Engineer: The site on this HEPN domain-containing protein from Dictyobacter is mostly helical, with aromatic rings beside charged side chains. How can a nanobody cover the rings while accommodating the charges?

Target: MSQTEDNDDIEKIYDQLMALNRETFAKGHFEASYHALVSAFYIASSLQADKLLSLIAQRAQEQLWWFDHYAEEHPFSSASATKHERENLYTNLAEQAQTQRRKAEWDRKYRKPSAPLEEQ

Starting nanobody: QVQLQESGGGLVQAGGSLRLSCAASGITGDVIALAWYRQTPGKQRERIAIILLGNITRYVDSVKGRFTISRDDAKNTMYLQMNSLIPEDTAVYYCNLEMFRGGILLSFWGRGTQVTVSS

Backbone model:
């Protein structure tokens, strides 16, 4: 009961962070945008919400594509990461989100139909 | 569906000016770039001006200083102010809009408007 209300509240915060990520990105506030997306990732991860995690990975890939296509000189581009021998922030986030999505999907798919017995 | 309509083309004397407009309707995603292209017969379309996120504008060298791209978000309209026109600017001019919708990159084009610069 209380957990369902808490999940509804935290999902609204996830939605707000995803909207903030979009708005700040459109305005060119790229660091704030990235951190909003990371915050949304942690919420989706704590919820074990494979659909929300899929949206994180998608958004990270879209925003990386924009740097790689229009702003290769920016520190957030793939080219900049390669030049400085480091992992790209958006690539890393997308990979983490995909990993957490697969874990959540596996847990949902293969939960045993017989509920845990009291001997547990 | 996104629809783009160019206007403002025509015949102009060398040294003259034109202002092209591109009215957009049906935008349903995250617009990530707005651009003007031009094409002469037998050649590939060339992107000549672009507005990026953060209102960053870029131009090819051949139009830099003469052309200005701008937008009016209240009217969903993009403009190209073309000054000091030369015969080499004669082309069909196209507006282009790129956006993400549902993780898919979509690109939309207008039908084009003819600009003819006479010497």
């Amino acid at each position: 009961m209380s957990q369902t209300e808490d999940n509804d509240d935290i999902e609204k915060i996830y939605d707000q962070l995803m909207a903030l990520n979009r708005e700040t990105f459109a305005k060119g506030h790229f660091e704030a945008s990235y951190h909003a997306l990371v915050s949304a990732f942690y919420i989706a991860s704590s919820l074990q919400a494979d659909k929300l995690l899929s949206l994180i990975a998608q958004r990270a890939q879209e925003q990386l594509w924009w740097f790689d296509h229009y702003a290769e000189e920016h520190p957030f581009s793939s080219a900049s990461a390669t030049k400085h021998e480091r992992e790209n922030l958006y690539t890393n986030l997308a990979e983490q989100a995909q990993t957490q999505r697969r874990k959540a999907e596996w847990d949902r798919k293969y939960r045993k139909p017989s509920a845990p017995l009291e001997e547990q | 569906q996104v629809q783009l309509q160019e206007s403002g083309g025509g015949l102009v004397q060398a040294g003259g000016s034109l202002r092209l407009s591109c009215a957009a309707s049906g935008i349903t995603g995250d617009v990530i770039a707005l651009a003007w292209y031009r094409q002469t017969p037998g050649k590939q379309r060339e992107r000549i001006a672009i507005i990026l996120l953060g209102n960053i504008t870029r131009y090819v060298d051949s139009v830099k200083g003469r052309f200005t791209i701008s937008r009016d978000d209240a009217k969903n309209t993009m403009y190209l102010q073309m000054n000091s026109l030369i015969p080499e600017d004669t082309a069909v001019y196209y507006c282009n809009l790129e956006m993400f919708r549902g993780g898919i990159l979509l690109s939309f084009w207008g039908r084009g408007t003819q600009v003819t610069v006479s010497s």

Analyst: Every structure and binding change here is a model's prediction, not a measurement. Numbering is sequential along each chain, without an antibody scheme. Each mutant edits the parent sequence, meaning the best binder so far.

Engineer: Where does the mutant with L to F at position 53 and G to W at position 54 stand against the parent sequence?

Analyst: Far behind, as predicted. In the binder's CDR2, L53 rests against target F25, A26 and W66, while G54 makes a backbone hydrogen bond to target A26. The mutant cannot be placed reliably; two large rings may overcrowd this turn.

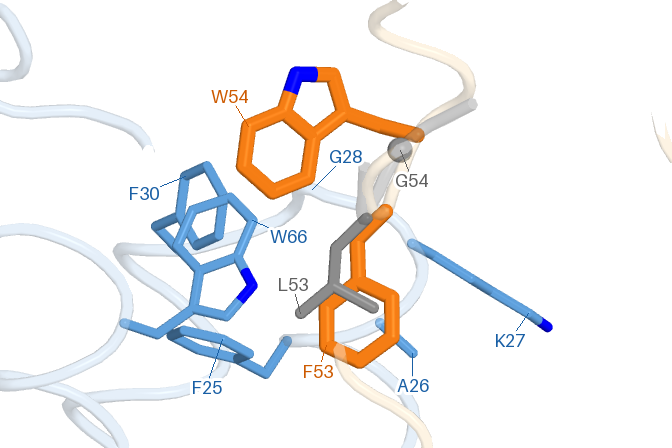
L to F at position 53 and G to W at position 54, with old side chains gray, new ones orange, and target residues including F25, A26 and W66 blue. Here and below, any dashes link polar atoms that lie close in one sampled model; the text goes by what most predictions agree on, which may be fewer bonds.

Engineer: Rate G to M at position 54 with G to A at position 102.

Analyst: Very harmful to predicted binding, with no dependable pose. Binder G54 bonds to target A26, and G102 only grazes target Q58 and E62. Replacing either glycine could restrict its loop's shape.

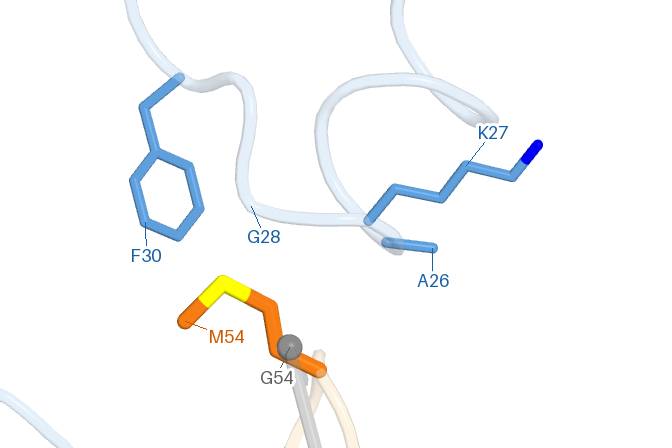
G to M at position 54, near target A26, K27 and F30.

Engineer: Does A to Y at position 33 with L to F at position 52 reduce binding?

Analyst: Yes, predicted binding falls sharply. Both original residues lie against target Y70. The mutant's placement is uncertain, but the added rings may leave that tyrosine too little room.

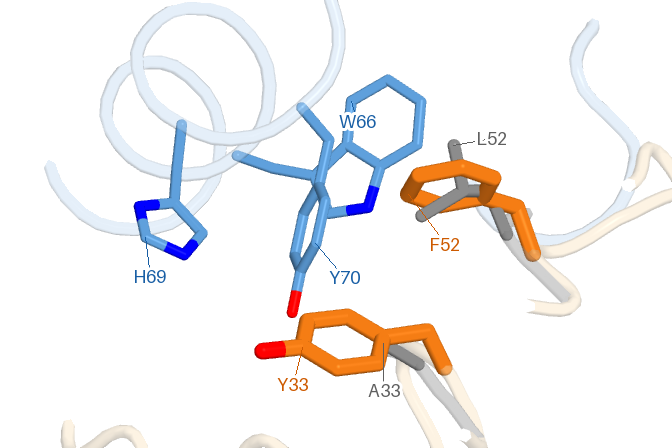
A to Y at position 33 and L to F at position 52, laid onto the earlier pose, near target W66 and Y70.

Engineer: Up, down or flat: binding after L to P at position 53 and L to I at position 105?

Analyst: Up in the prediction, so both edits enter the parent sequence. Binder P53 keeps target F25, A26 and W66 and adds F30, while I105 still meets target W65. Proline may stiffen the turn against these rings, though the edits share the credit.

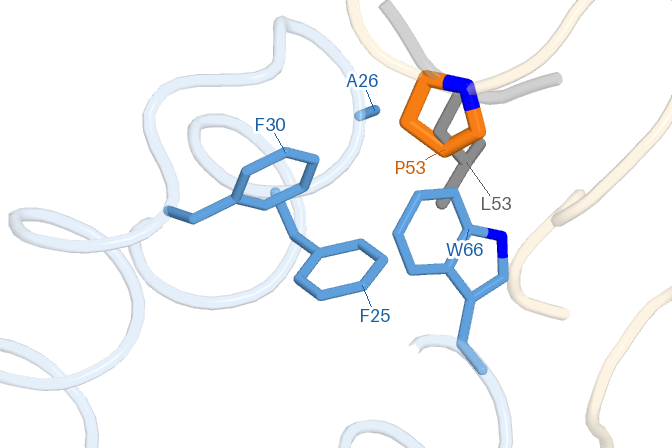
L to P at position 53, with target F25, A26, F30 and W66.

Engineer: Does L to I at position 52 with F to S at position 100 leave binding unchanged?

Analyst: No, modelled binding drops steeply, and no clear pose emerges. Binder L52 touches target W66 and Y70 in the parent sequence, and F100 covers target E62 and W65. Isoleucine's earlier branch may fit poorly, and serine offers little nonpolar surface.

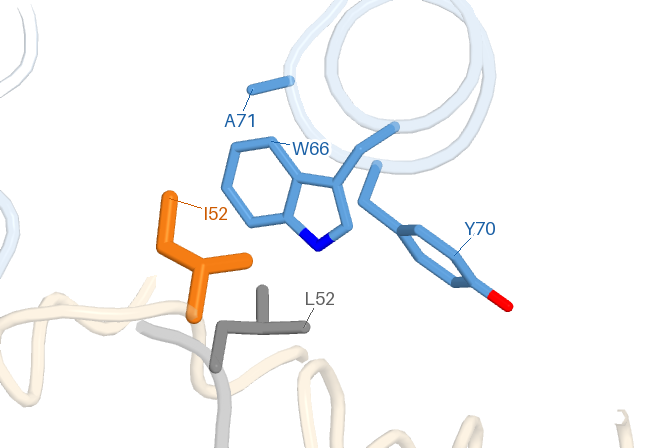
L to I at position 52, near target W66 and Y70.

Engineer: Where does I to V at position 50 with F to Y at position 100 stand?

Analyst: Behind the parent sequence in predicted binding. Binder V50 still reaches target Y70, but Y100 leaves target E62 and W65 to touch R22 and hydrogen-bond to Q63. The binder shifts, gaining contacts with target A26 and Y70 while its D30 loses a salt bridge to target R22. The new hydroxyl may encourage that shift.

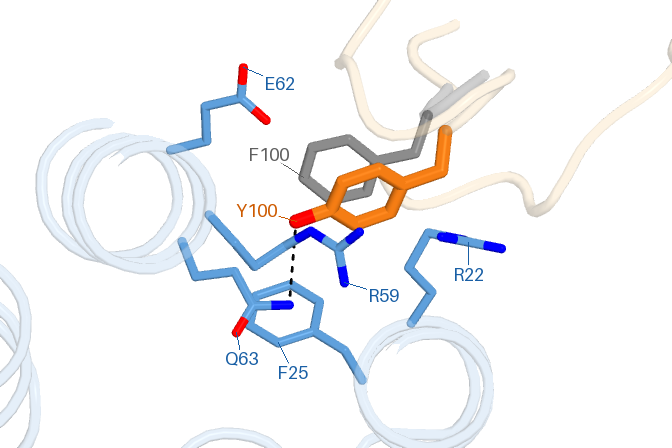
F to Y at position 100, with the old binder laid onto the new pose, near target R22, E62 and Q63.

Engineer: Rate L to V at position 52 with F to N at position 100.

Analyst: Harmful, the model suggests, without a trustworthy pose. Shorter valine and polar asparagine probably cover target W66, Y70 and W65 less well.

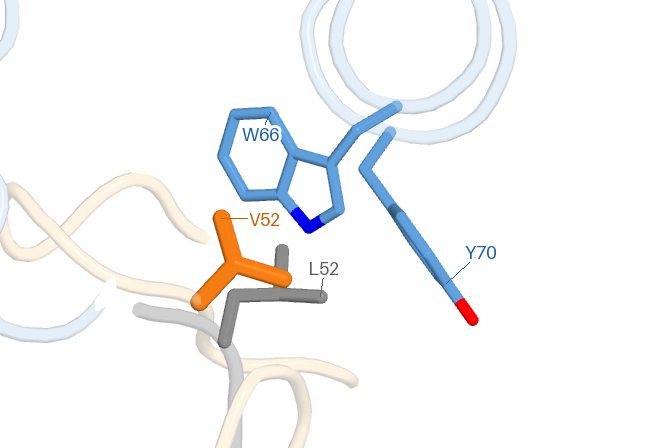
L to V at position 52, beside target W66 and Y70.

Engineer: Does R to G at position 58 with F to L at position 100 reduce binding?

Analyst: Yes, a large loss is predicted. Binder R58 hydrogen-bonds to the backbone of target Y70 and pairs with target E73, using a side chain that glycine lacks. Leucine may also fit target W65 less well, but the mutant's geometry is unresolved.

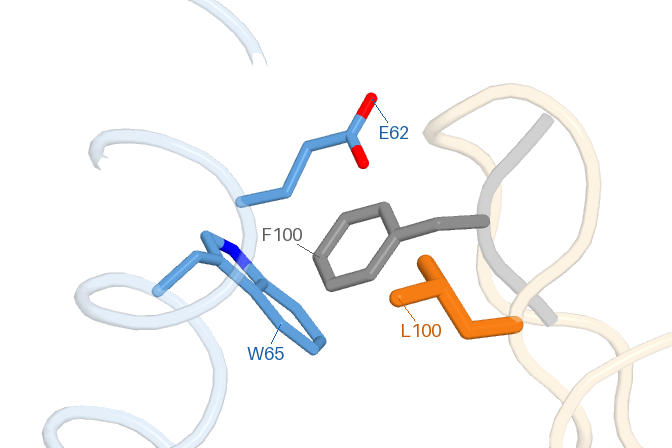
F to L at position 100, beside target E62 and W65.

Engineer: Up, down or flat after A to L at position 33 and G to A at position 54?

Analyst: Flat, as computed, so the parent sequence stays. Binder L33 still meets target Y70, and A54 keeps the backbone bond to target A26. Binder D30 gains contact with target R59, while I32 and L52 lose packing against target W66, and I50 against target Y70.

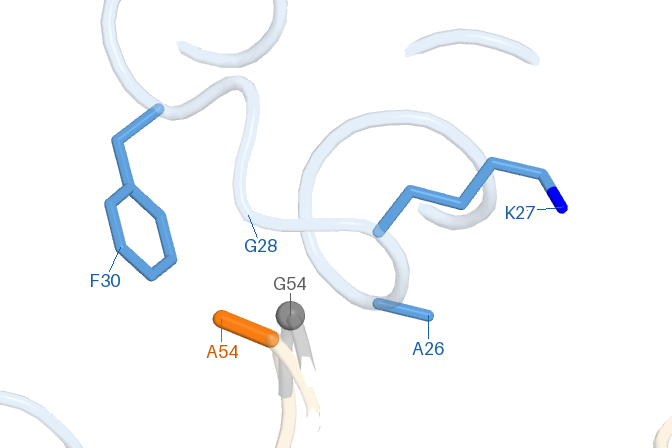
G to A at position 54, near target A26 and K27.

Engineer: Does I to R at position 50 with P to T at position 53 leave binding unchanged?

Analyst: No, expected binding falls a long way, with no settled pose. Arginine brings charge where isoleucine meets target Y70, and threonine replaces proline's ring at target F25, F30 and W66. Either could disrupt nonpolar packing.

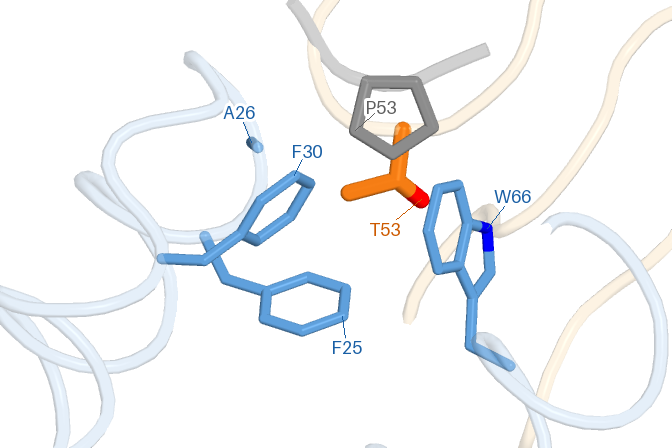
P to T at position 53, with target F25, F30 and W66.

Engineer: Where does D to G at position 30 with F to P at position 100 stand?

Analyst: Predicted about level with the parent sequence, which is kept. Binder G30 gives up salt bridges to target R22 and R59 but escapes the like charge of E62. Binder P100 touches target R22 and E62 instead of E62 and W65. Binder I32 also loses target W65, and G103 its bond to target E62. Less repulsion and the new contact might offset these losses.

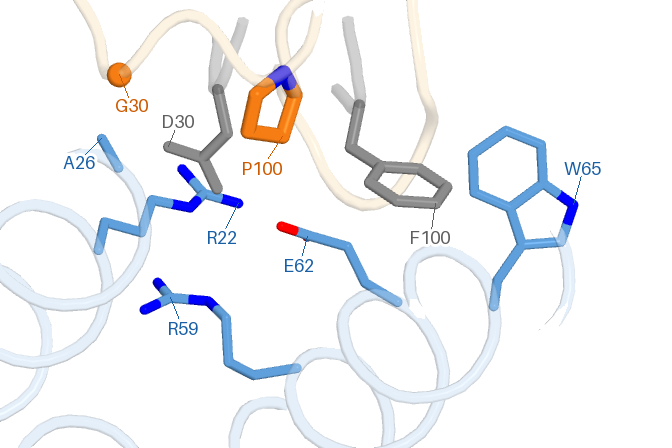
D to G at position 30 and F to P at position 100, near target R22, R59, E62 and W65.

Engineer: Rate R to L at position 58 with G to A at position 103.

Analyst: Strongly harmful in the model, which finds no convincing pose. Leucine cannot make arginine's polar links to target Y70 and E73, and an added methyl may disturb binder G103's backbone bond to target E62.

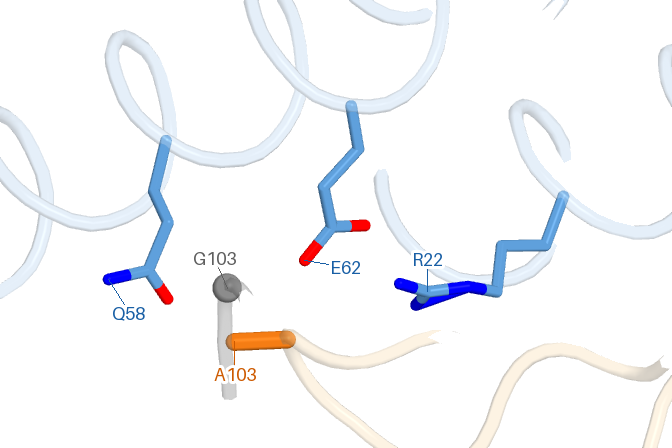
G to A at position 103, near target R22, Q58 and E62.

Engineer: Does A to L at position 33 with I to T at position 105 reduce binding?

Analyst: Yes, heavily by prediction, leaving the pose uncertain. Binder L33 is tolerated against target Y70 when paired with A54, so suspicion falls on threonine, smaller and more polar than the isoleucine against target W65. That remains an inference.

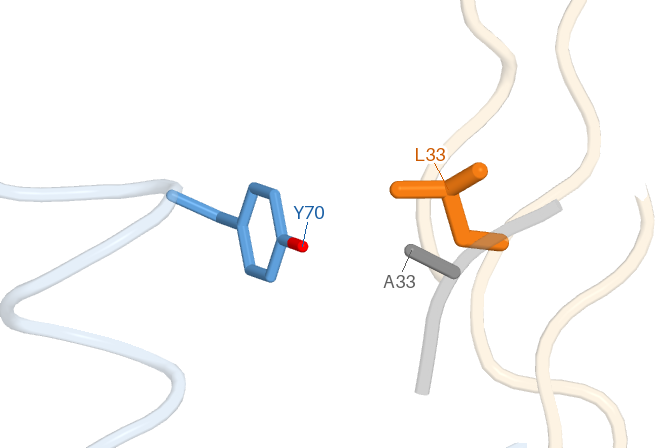
A to L at position 33, beside target Y70.

Engineer: Up, down or flat after I to S at position 56 and I to L at position 105?

Analyst: Far up in predicted binding, and both edits join the parent sequence. Binder position 56 has no stable target contact before or after, and the restored L105 meets target W65 as isoleucine does. The contacts don't explain this gain or show which edit provides it.

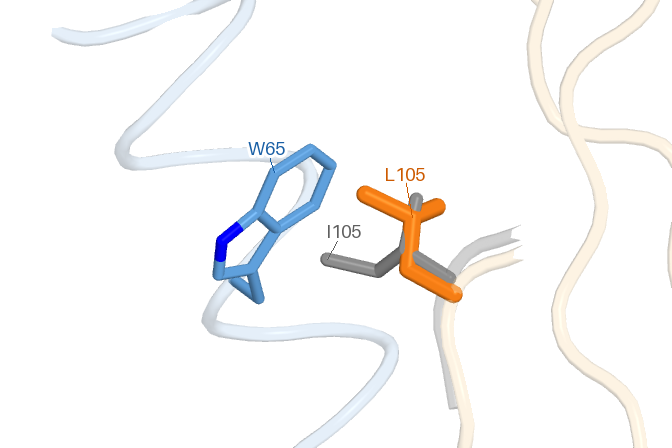
I to L at position 105, beside target W65.

Engineer: Does P to L at position 53 with L to P at position 105 leave binding unchanged?

Analyst: No, computed binding goes far down. Binder L53 loses target F30, and D30 loses its salt bridge to target R59 along with its closeness to E62. Binder P105 still touches target W65 but may distort CDR3. Either edit could be responsible.

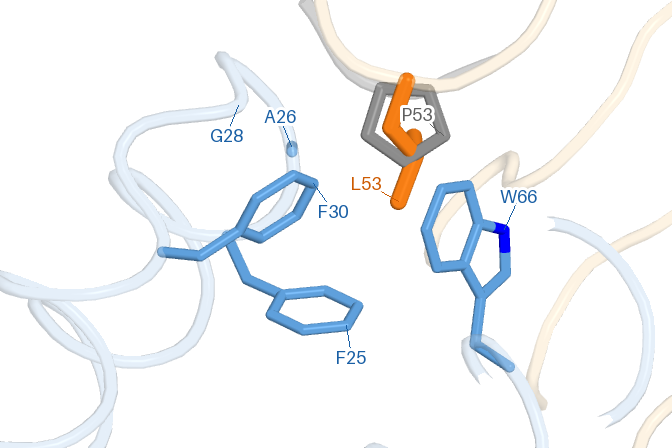
P to L at position 53, with target F25, F30 and W66.

Engineer: Where does A to F at position 33 with G to L at position 103 stand?

Analyst: Far behind in the prediction, with no reliable placement. Binder A33 sits against target Y70 and G103 bonds to target E62, so bulky replacements could obstruct either close approach.

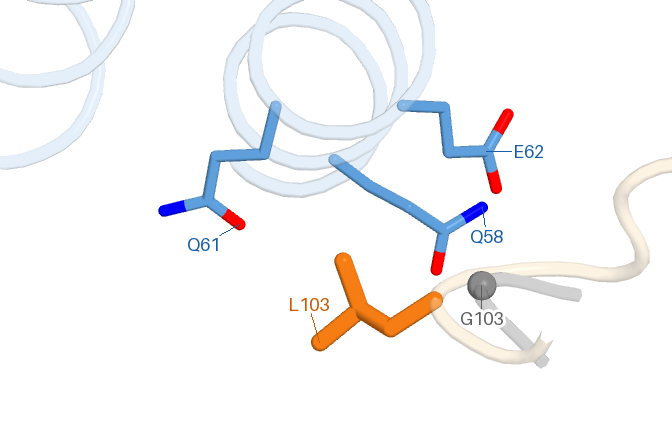
G to L at position 103, laid onto the earlier pose, near target Q58, Q61 and E62.

Engineer: Which design is best overall?

Analyst: The one with L to P at position 53 and I to S at position 56, with position 105 back at leucine. Its predicted binding is far better than the start's, with moderate confidence in the interface.

Final nanobody: QVQLQESGGGLVQAGGSLRLSCAASGITGDVIALAWYRQTPGKQRERIAIILPGNSTRYVDSVKGRFTISRDDAKNTMYLQMNSLIPEDTAVYYCNLEMFRGGILLSFWGRGTQVTVSS

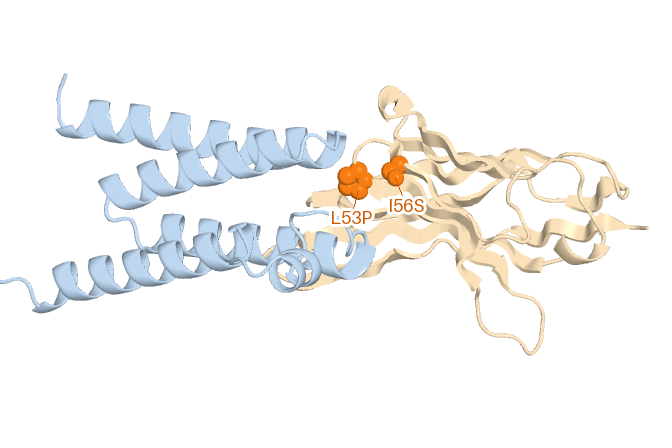
The final complex, with the target pale blue, the binder pale orange, and side chains that differ from the start as orange spheres.

Engineer: What does this target want from a binder?

Analyst: The predictions favor nonpolar cover for its rings: binder P53 at target F25, F30 and W66; binder A33, I50 and L52 around target Y70; and binder I32, F100 and L105 on target W65. Hydrogen bonds surround that packing, from binder R58 and E98 to target Y70, and from the backbones of binder I32, G54 and G103 to target W66, A26 and E62 respectively. The favored design also has serine at position 56, outside the contacts.

Because the edits come in pairs, rules for single positions are tentative. The predictions favor keeping binder R58 and G103, with glycine or alanine at 54, while D30 and F100 can give way together to glycine and proline. They disfavor aromatic rings at 33, bulk at 54, replacements for L52, and polar side chains at 50, 53, 100 or 105.